The target is a DUF721 domain-containing protein from Acidobacteriota.

Target sequence: MKQSRPVARQPQNALNQYVAALEEVYPAAKGRAHITVRSDNRVMVSVPLPTRVRERMRLFDQMAEVGTKLLLETDQYIILSGQ

Starting nanobody, numbered sequentially along the chain: QVQLQESGGGLVQAGGSLTLSCAVSGLTMSGYDFGWFRQAPGKEREFVAAIDQERGLRYYTDSVKGRFTISRDNAKNTVFLQMNSLKPEDTAVYYCAARDPSSSGLIVYDRTMEYWGQGTQVTVSS

Backbone model:
């Protein structure tokens, strides 16, 4: 018997993990992130980005790694965006 | 016992603004997720905005991002939707909804909502 995947809970858990990881590596994101859900079920996490280019690129790299891991584990596509 | 009552709907010209309120009773607001959904004639109900209990994180559908702002005032037992730069395509009945944050699924899905208001009509004329 194939168990139905609890699809509804997995995507919210993935998003919660993504935001927690973001707040850990970039504490300035706390309380400032907004979520946009696109019609294709992609989730965009928008924050004020670091003003220094090197810090901003490092943040994108770190969060792309988190996003890829969660996509593979949960099939939920989550990406970082600027405000 | 849980009641959600929307107010603030009406007729407004394109480019205008409107604030919707959702008066909440029968639950402790700080323990719940809240959302706004809308339904235009002949269309399925769609997600507009939500605010979660865990982080106060705010969610928006793409077409309203930057124009609409969800907020809540726990002392007044009220959830708000500030709607700016309104367009005719925003015309719909707007519903307030609430859920226990332990519910399955993304906050943006109407099927995860346990309590619903009666709706308030927003009409945007060109």
């Amino acid at each position: 018997m194939k168990q139905s995947r609890p699809v509804a809970r997995q995507p919210q858990n993935a998003l919660n993990q993504y935001v927690a990881a973001l707040e850990e590596v970039y504490p300035a994101a706390k309380g400032r992130a907004h979520i946009t859900v696109r019609s294709d079920n992609r989730v965009m996490v928008s924050v004020p980005l670091p003003t220094r280019v090197r810090e901003r690129m490092r943040l994108f790299d770190q969060m792309a790694e988190v996003g890829t891991k969660l996509l593979l584990e949960t099939d939920q596509y989550i990406i970082l965006s600027g405000q | 016992q849980v009641q959600l009552q929307e107010s603030g709907g009406g007729l407004v010209q394109a480019g205008g603004s409107l604030t919707l309120s959702c008066a909440v009773s029968g639950l402790t607001m700080s323990g719940y997720d809240f959302g706004w959904f809308r339904q235009a004639p002949g269309k399925e109900r769609e997600f507009v905005a939500a605010i979660d209990q865990e982080r106060g994180l705010r969610y928006y559908t793409d077409s309203v991002k930057g124009r609409f702002t969800i907020s809540r005032d726990n002392a007044k037992n009220t959830v708000f939707l500030q709607m700016n730069s309104l367009k005719p395509e925003d015309t719909a009945v707007y519903y307030c909804a609430a859920r226990d944050p332990s519910s399955s699924g993304l906050i943006v899905y109407d099927r995860t909502m346990e309590y619903w208001g009666q709706g308030t009509q927003v009409t945007v004329s060109s």

All structures and binding effects described here are computed predictions, not experimental measurements.

The first variant carries Tyr59Asp in the binder's CDR2, and computed binding goes down sharply. Tyr59 hydrogen-bonds to target Gln12 and rests against Leu15 and Ile35, whereas the variant has no reliable pose. A short, charged aspartate probably suits this nonpolar patch poorly.

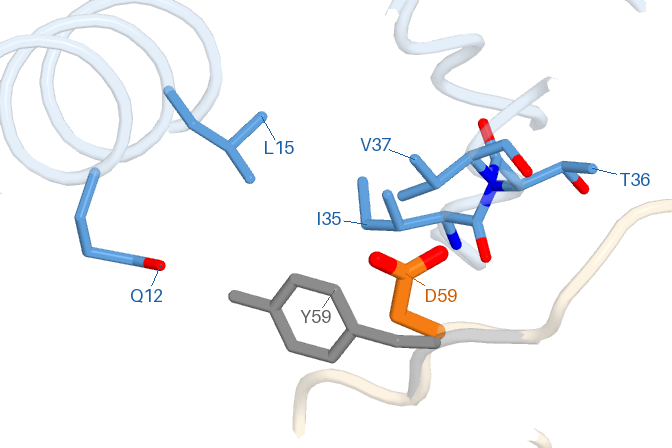
Tyr59Asp on the earlier pose near Gln12, Leu15 and Ile35, with the old side chain gray, the new one orange and target residues blue. Throughout, dashed lines are the polar contacts of just the one model drawn; the text goes by what most predictions agree on, which may be fewer bonds.

Arg99Gln and Ser102Asn, both in CDR3, are together predicted to weaken binding. Arg99 only grazes target Gln12 and Ser102 has no stable contact, so the interface offers little explanation. The variant's placement is uncertain.

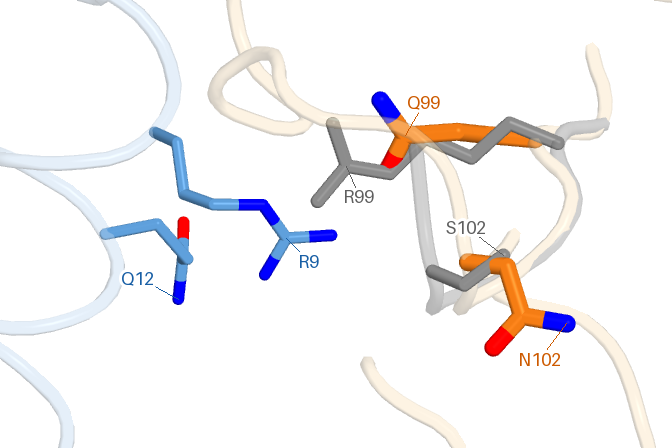
Arg99Gln and Ser102Asn on the earlier pose, with target Arg9 and Gln12.

With Arg55Ala, Ser102Asn and Leu106Ile, predicted affinity is much lower. Alanine cannot keep the salt bridge from CDR2 Arg55 to target Glu23, and isoleucine reshapes the CDR3 side chain lying against Pro11 and Gln12. No dependable pose emerges, and the effects cannot be separated.

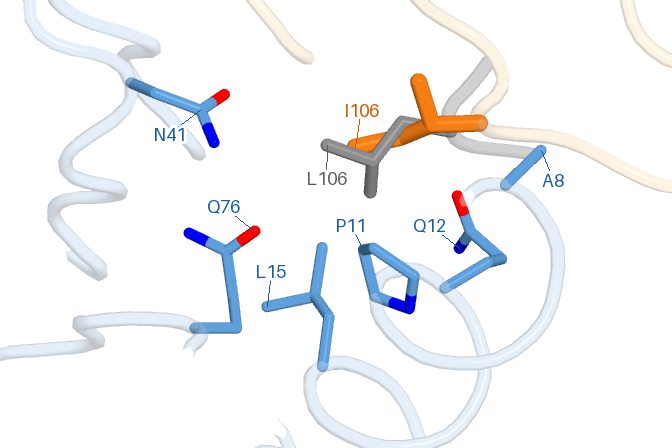
Leu106Ile on the earlier pose, near target Pro11, Gln12 and Leu15.

Combining Arg55Phe, Tyr59Phe and Gly105Arg puts the design far behind in the prediction. The changes remove the groups that bond to target Glu23 and Gln12 and add bulk where CDR3 brushes Gln12. Any of these could explain why the model cannot place the binder with confidence.

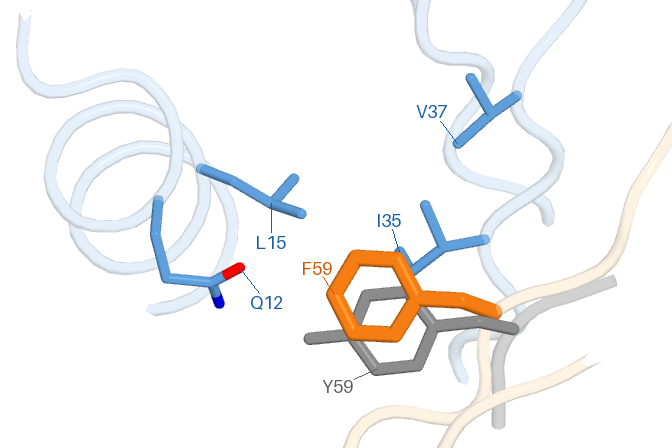
Tyr59Phe beside target Gln12, Leu15, Ile35 and Val37.

The next variant has Arg58Leu, Ser104Thr and Leu106Glu, and predicted affinity rises. Leu58 keeps arginine's contact with target His34 and its backbone hydrogen bond to Ile35, while Thr104 just reaches Gln12. Glu106 gives up Pro11 but lies along Gln12 to Leu15, hydrogen-bonding to the Ala14 backbone. In the binder framework, Phe47 gains contact with target Val37 and Asp62 a backbone bond to it, although Tyr59 and Ile107 lose their bonds to Gln12. No single change can be credited, and all three enter the best design so far.

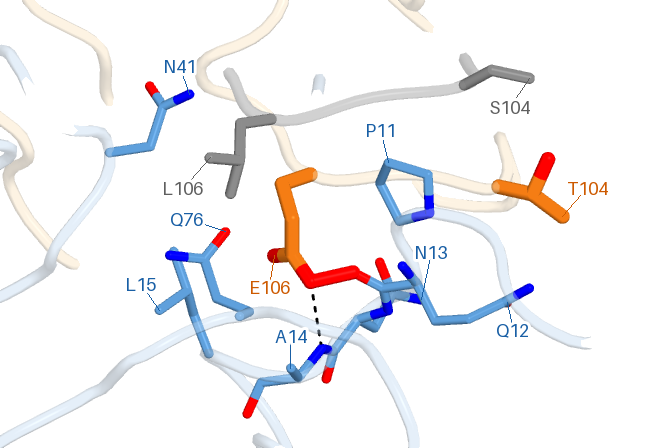
Leu106Glu and Ser104Thr near the target stretch from Pro11 to Leu15.

Computed binding falls steeply with Leu57Met and Gly105Leu. CDR2 Leu57 sits against target Val19 and Ala33, and Gly105 skims Pro11 to Asn13. The longer methionine or the added leucine may fit poorly, but the pose is too uncertain to tell.

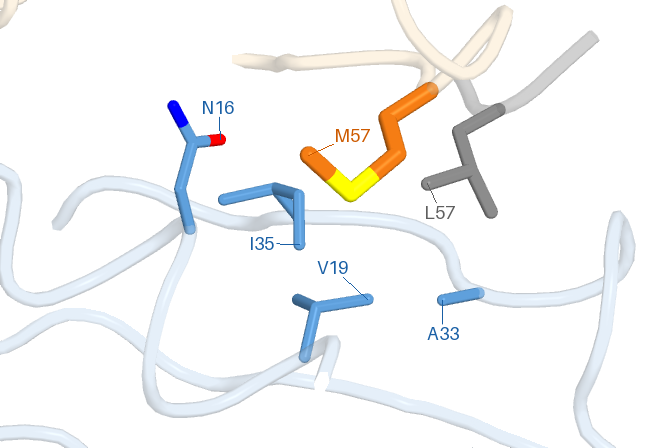
Leu57Met with target Asn16, Val19, Ala33 and Ile35.

Glu106Trp alone is predicted to strengthen binding greatly. Where glutamate follows the target's Gln12 to Leu15 stretch, tryptophan spans Pro11, Gln12 and Leu15 on the helix and Val37 and Val43 on the strands. Its broad ring probably buries a largely hydrophobic surface that glutamate cannot cover. The pose shifts, restoring the bonds from binder Tyr59 and Ile107 to Gln12, while Phe47 leaves Val37 and Lys65 and Tyr109 lose their hydrogen bonds to target Thr36 and Gln76. This becomes the best design so far.

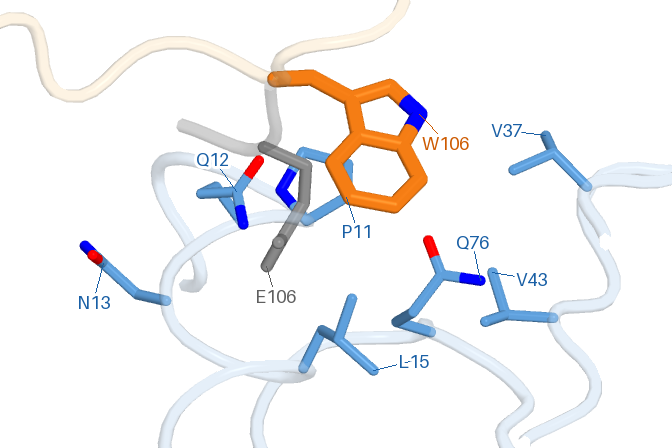
Glu106Trp among target Pro11, Gln12, Leu15, Val37 and Val43.

For Leu57Gln with Gly105Leu, predicted affinity is far lower. Leu57 touches target Val19, Ala33 and Ile35, but glutamine retains only Ile35, suggesting that a polar amide covers this patch poorly. Leu105, like glycine, merely grazes Gln12, and binder Arg55 and Ile107 lose packing against Ala20 and Gln12. Either change may contribute.

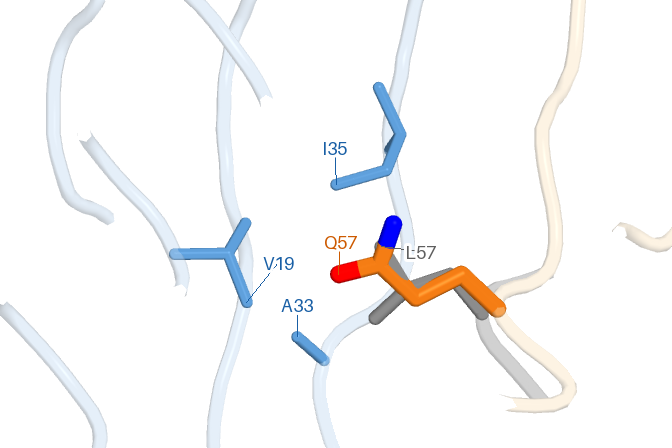
Leu57Gln beside target Val19, Ala33 and Ile35.

Asp33Asn in CDR1 and Pro101Glu in CDR3 come out ahead in the prediction. Neither position contacts the target steadily before or after, so the contacts do not explain the gain, and an effect on loop shape is only a possibility. Binder Arg55 loses its contact with target Ala20 and its salt bridge to Glu23, which suggests that the bridge is dispensable. Both changes join the best design so far.

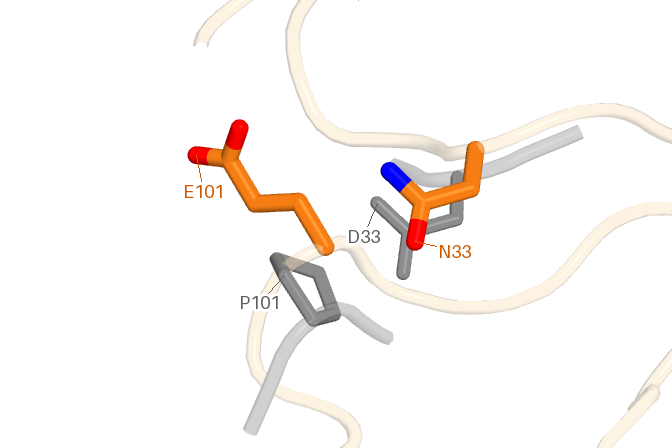
Asp33Asn and Pro101Glu, with no target residue close enough to draw.

Gly105Asp leaves predicted affinity essentially unchanged. Aspartate makes only the same glancing contact with target Gln12, so the position seems to tolerate a small acidic side chain without profiting from it. Gly105 is kept.

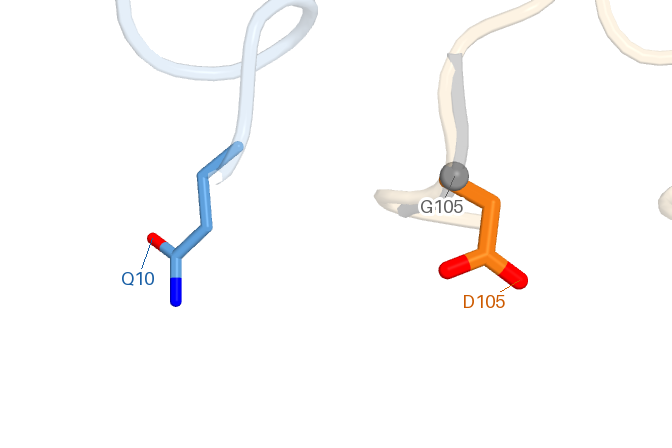
Gly105Asp near target Gln10.

When Leu58Arg accompanies Trp106Tyr, computed binding goes down markedly. Tyrosine keeps target Pro11 and Gln12 but loses Leu15, Val37 and Val43, plausibly because its smaller ring cannot bridge helix and strands. Arg58 lacks the backbone bond that Leu58 now makes to Ala33, and binder Leu57 trades Ile35 for Ala33. The Arg55 salt bridge to Glu23 returns without compensating.

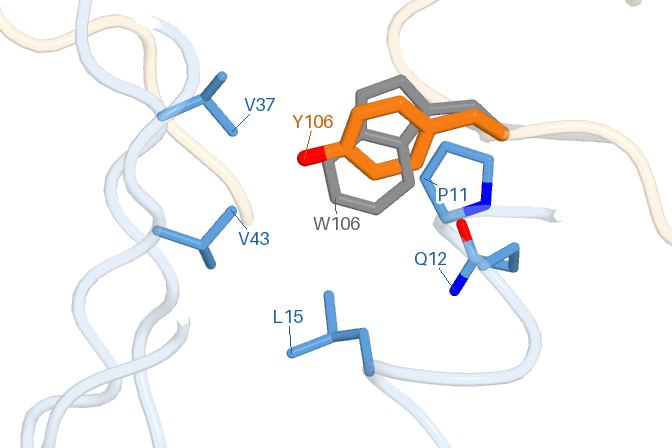
Trp106Tyr with target Pro11, Gln12, Leu15, Val37 and Val43.

Predicted affinity falls with Tyr59Phe and Thr104Ile. Phenylalanine preserves the packing against target Leu15 and Ile35 but has no hydroxyl to bond with Gln12. Ile104 remains as peripheral as threonine, and binder Arg55 gains a hydrogen bond to Asn16. The missing hydroxyl is the likelier cause, though it is not tested alone.

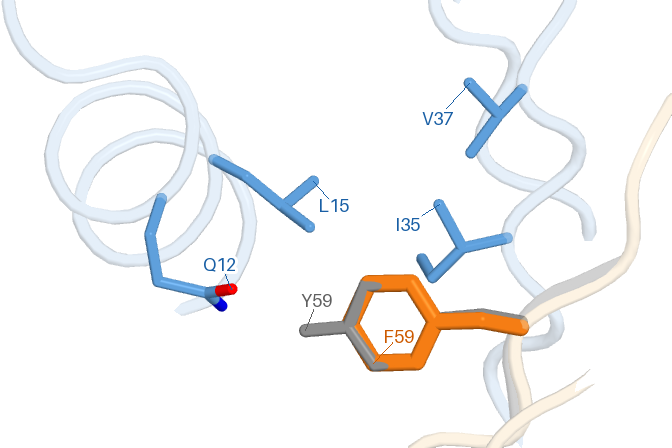
Tyr59Phe near target Gln12, Leu15, Ile35 and Val37.

Three CDR2 changes, Arg55Lys, Leu58Ser and Tyr59His, are predicted to weaken binding substantially, and no reliable pose results. Arg55 by now only skirts target Asn16 and Glu23. The smaller, polar replacements at 58 and 59 are more suspect, since they may give up packing against His34, Leu15 and Ile35.

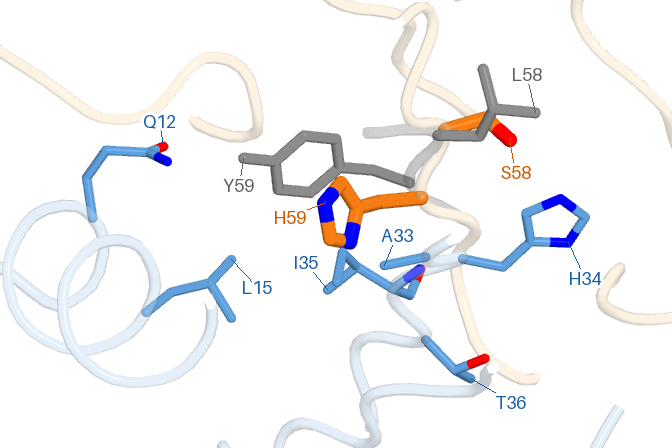
Tyr59His and Leu58Ser on the earlier pose, near target Gln12, Leu15, His34 and Ile35.

A variant with Gly56Ile and Tyr59Phe comes out far behind in the prediction, its placement uncertain. Binder Gly56 lightly touches the target loop from Gly31 to Ala33, where a branched side chain could crowd the loop or strain CDR2. The hydroxyl that bonds to Gln12 is also absent again.

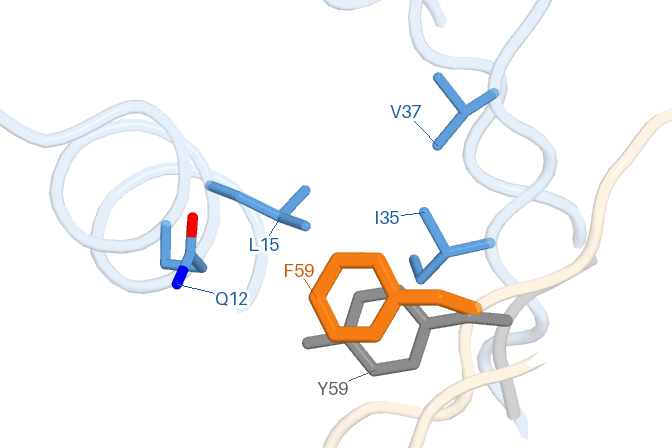
Tyr59Phe with target Gln12, Leu15, Ile35 and Val37.

Arg99Ser on its own makes predicted affinity much lower. Arginine's marginal contact with target Gln12 disappears, while binder Glu54 gains a hydrogen bond to Asn16 and Arg55 regains its bridge to Glu23. These contacts do not account for so large a drop. Arg99 may instead support the shape of CDR3, which would also fit the earlier variant containing Arg99Gln.

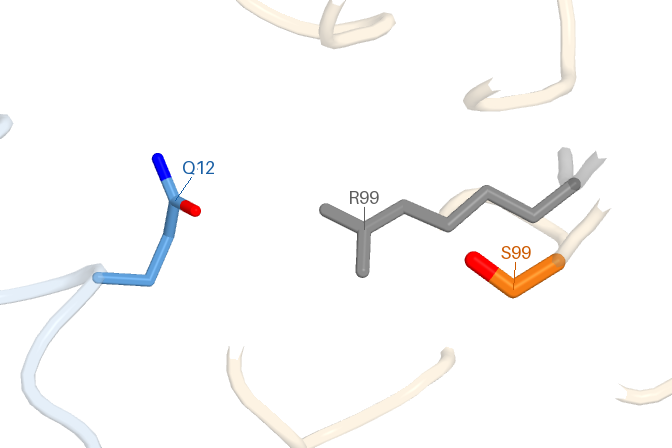
Arg99Ser near target Gln12.

With Arg55Leu and Thr104Arg, computed binding goes down. Leu55 packs against target Asn16, which arginine hardly reaches. Arg104 replaces a faint contact with Gln12 by a positive charge close to target Arg9, and repulsion there may outweigh the new packing.

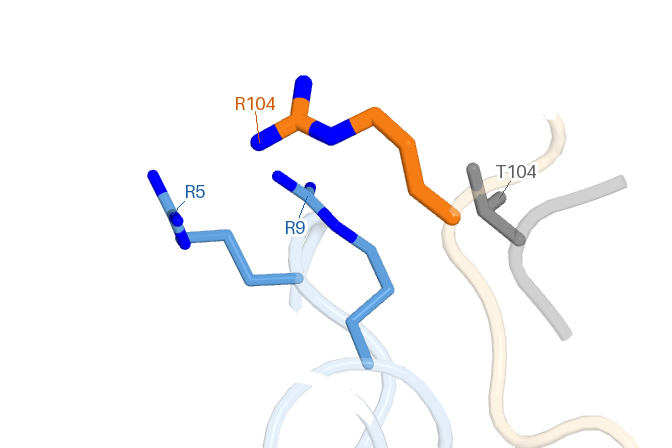
Thr104Arg near target Arg5 and Arg9.

Together, Leu57Arg, Tyr59Arg and Val108Leu bring a large fall in predicted affinity, with no trustworthy pose. The two arginines put charge where the binder covers target Val19, Leu15 and Ile35, a probable mismatch. Leucine also enlarges the CDR3 side chain resting on Val37, with unknown effect.

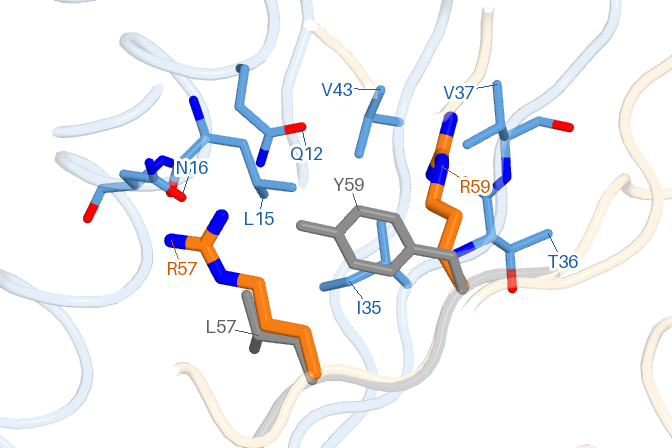
Leu57Arg and Tyr59Arg on the earlier pose, near target Gln12, Leu15, Asn16 and Ile35.

The best design overall carries Asp33Asn, Arg58Leu, Pro101Glu, Ser104Thr and Leu106Trp relative to the start. Its predicted affinity is far higher, and its interface is modelled with confidence.

Final sequence: QVQLQESGGGLVQAGGSLTLSCAVSGLTMSGYNFGWFRQAPGKEREFVAAIDQERGLLYYTDSVKGRFTISRDNAKNTVFLQMNSLKPEDTAVYYCAARDESSTGWIVYDRTMEYWGQGTQVTVSS

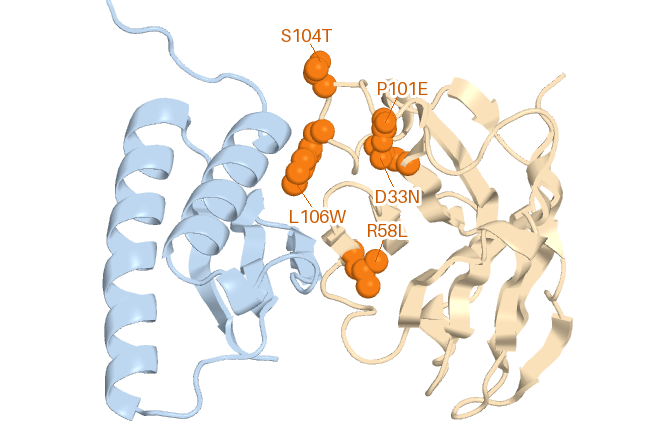
The final complex, with the target pale blue, the binder pale orange and side chains that differ from the start as orange spheres.

The predictions favor a binder that pairs with the target's strand and covers the hydrophobic surface between the strands and the helix. Binder Leu58, Tyr60 and Asp62 supply backbone hydrogen bonds to target Ala33, Ile35 and Val37, with Asp62 and Lys65 packing around Thr36. The clearest side-chain preference is tryptophan at 106, reaching from Pro11 and Leu15 to Val37 and Val43. Nonpolar Leu57 covers Val19 and Ile35, and Val108 covers Val37. Position 59 favors tyrosine, whose ring meets Leu15 and Ile35 while its hydroxyl joins the Ile107 backbone in bonding to Gln12. Arg99 is worth keeping despite its minimal contact, whereas the salt bridge to Glu23 appears optional.

The predictions argue against aspartate at 59 and serine at 99. With less certainty, because these changes come in combinations, they also disfavor other replacements of Tyr59, polar or charged residues at 57, a smaller ring at 106, bulk at 56 or 105, and positive charge at 104 near target Arg9.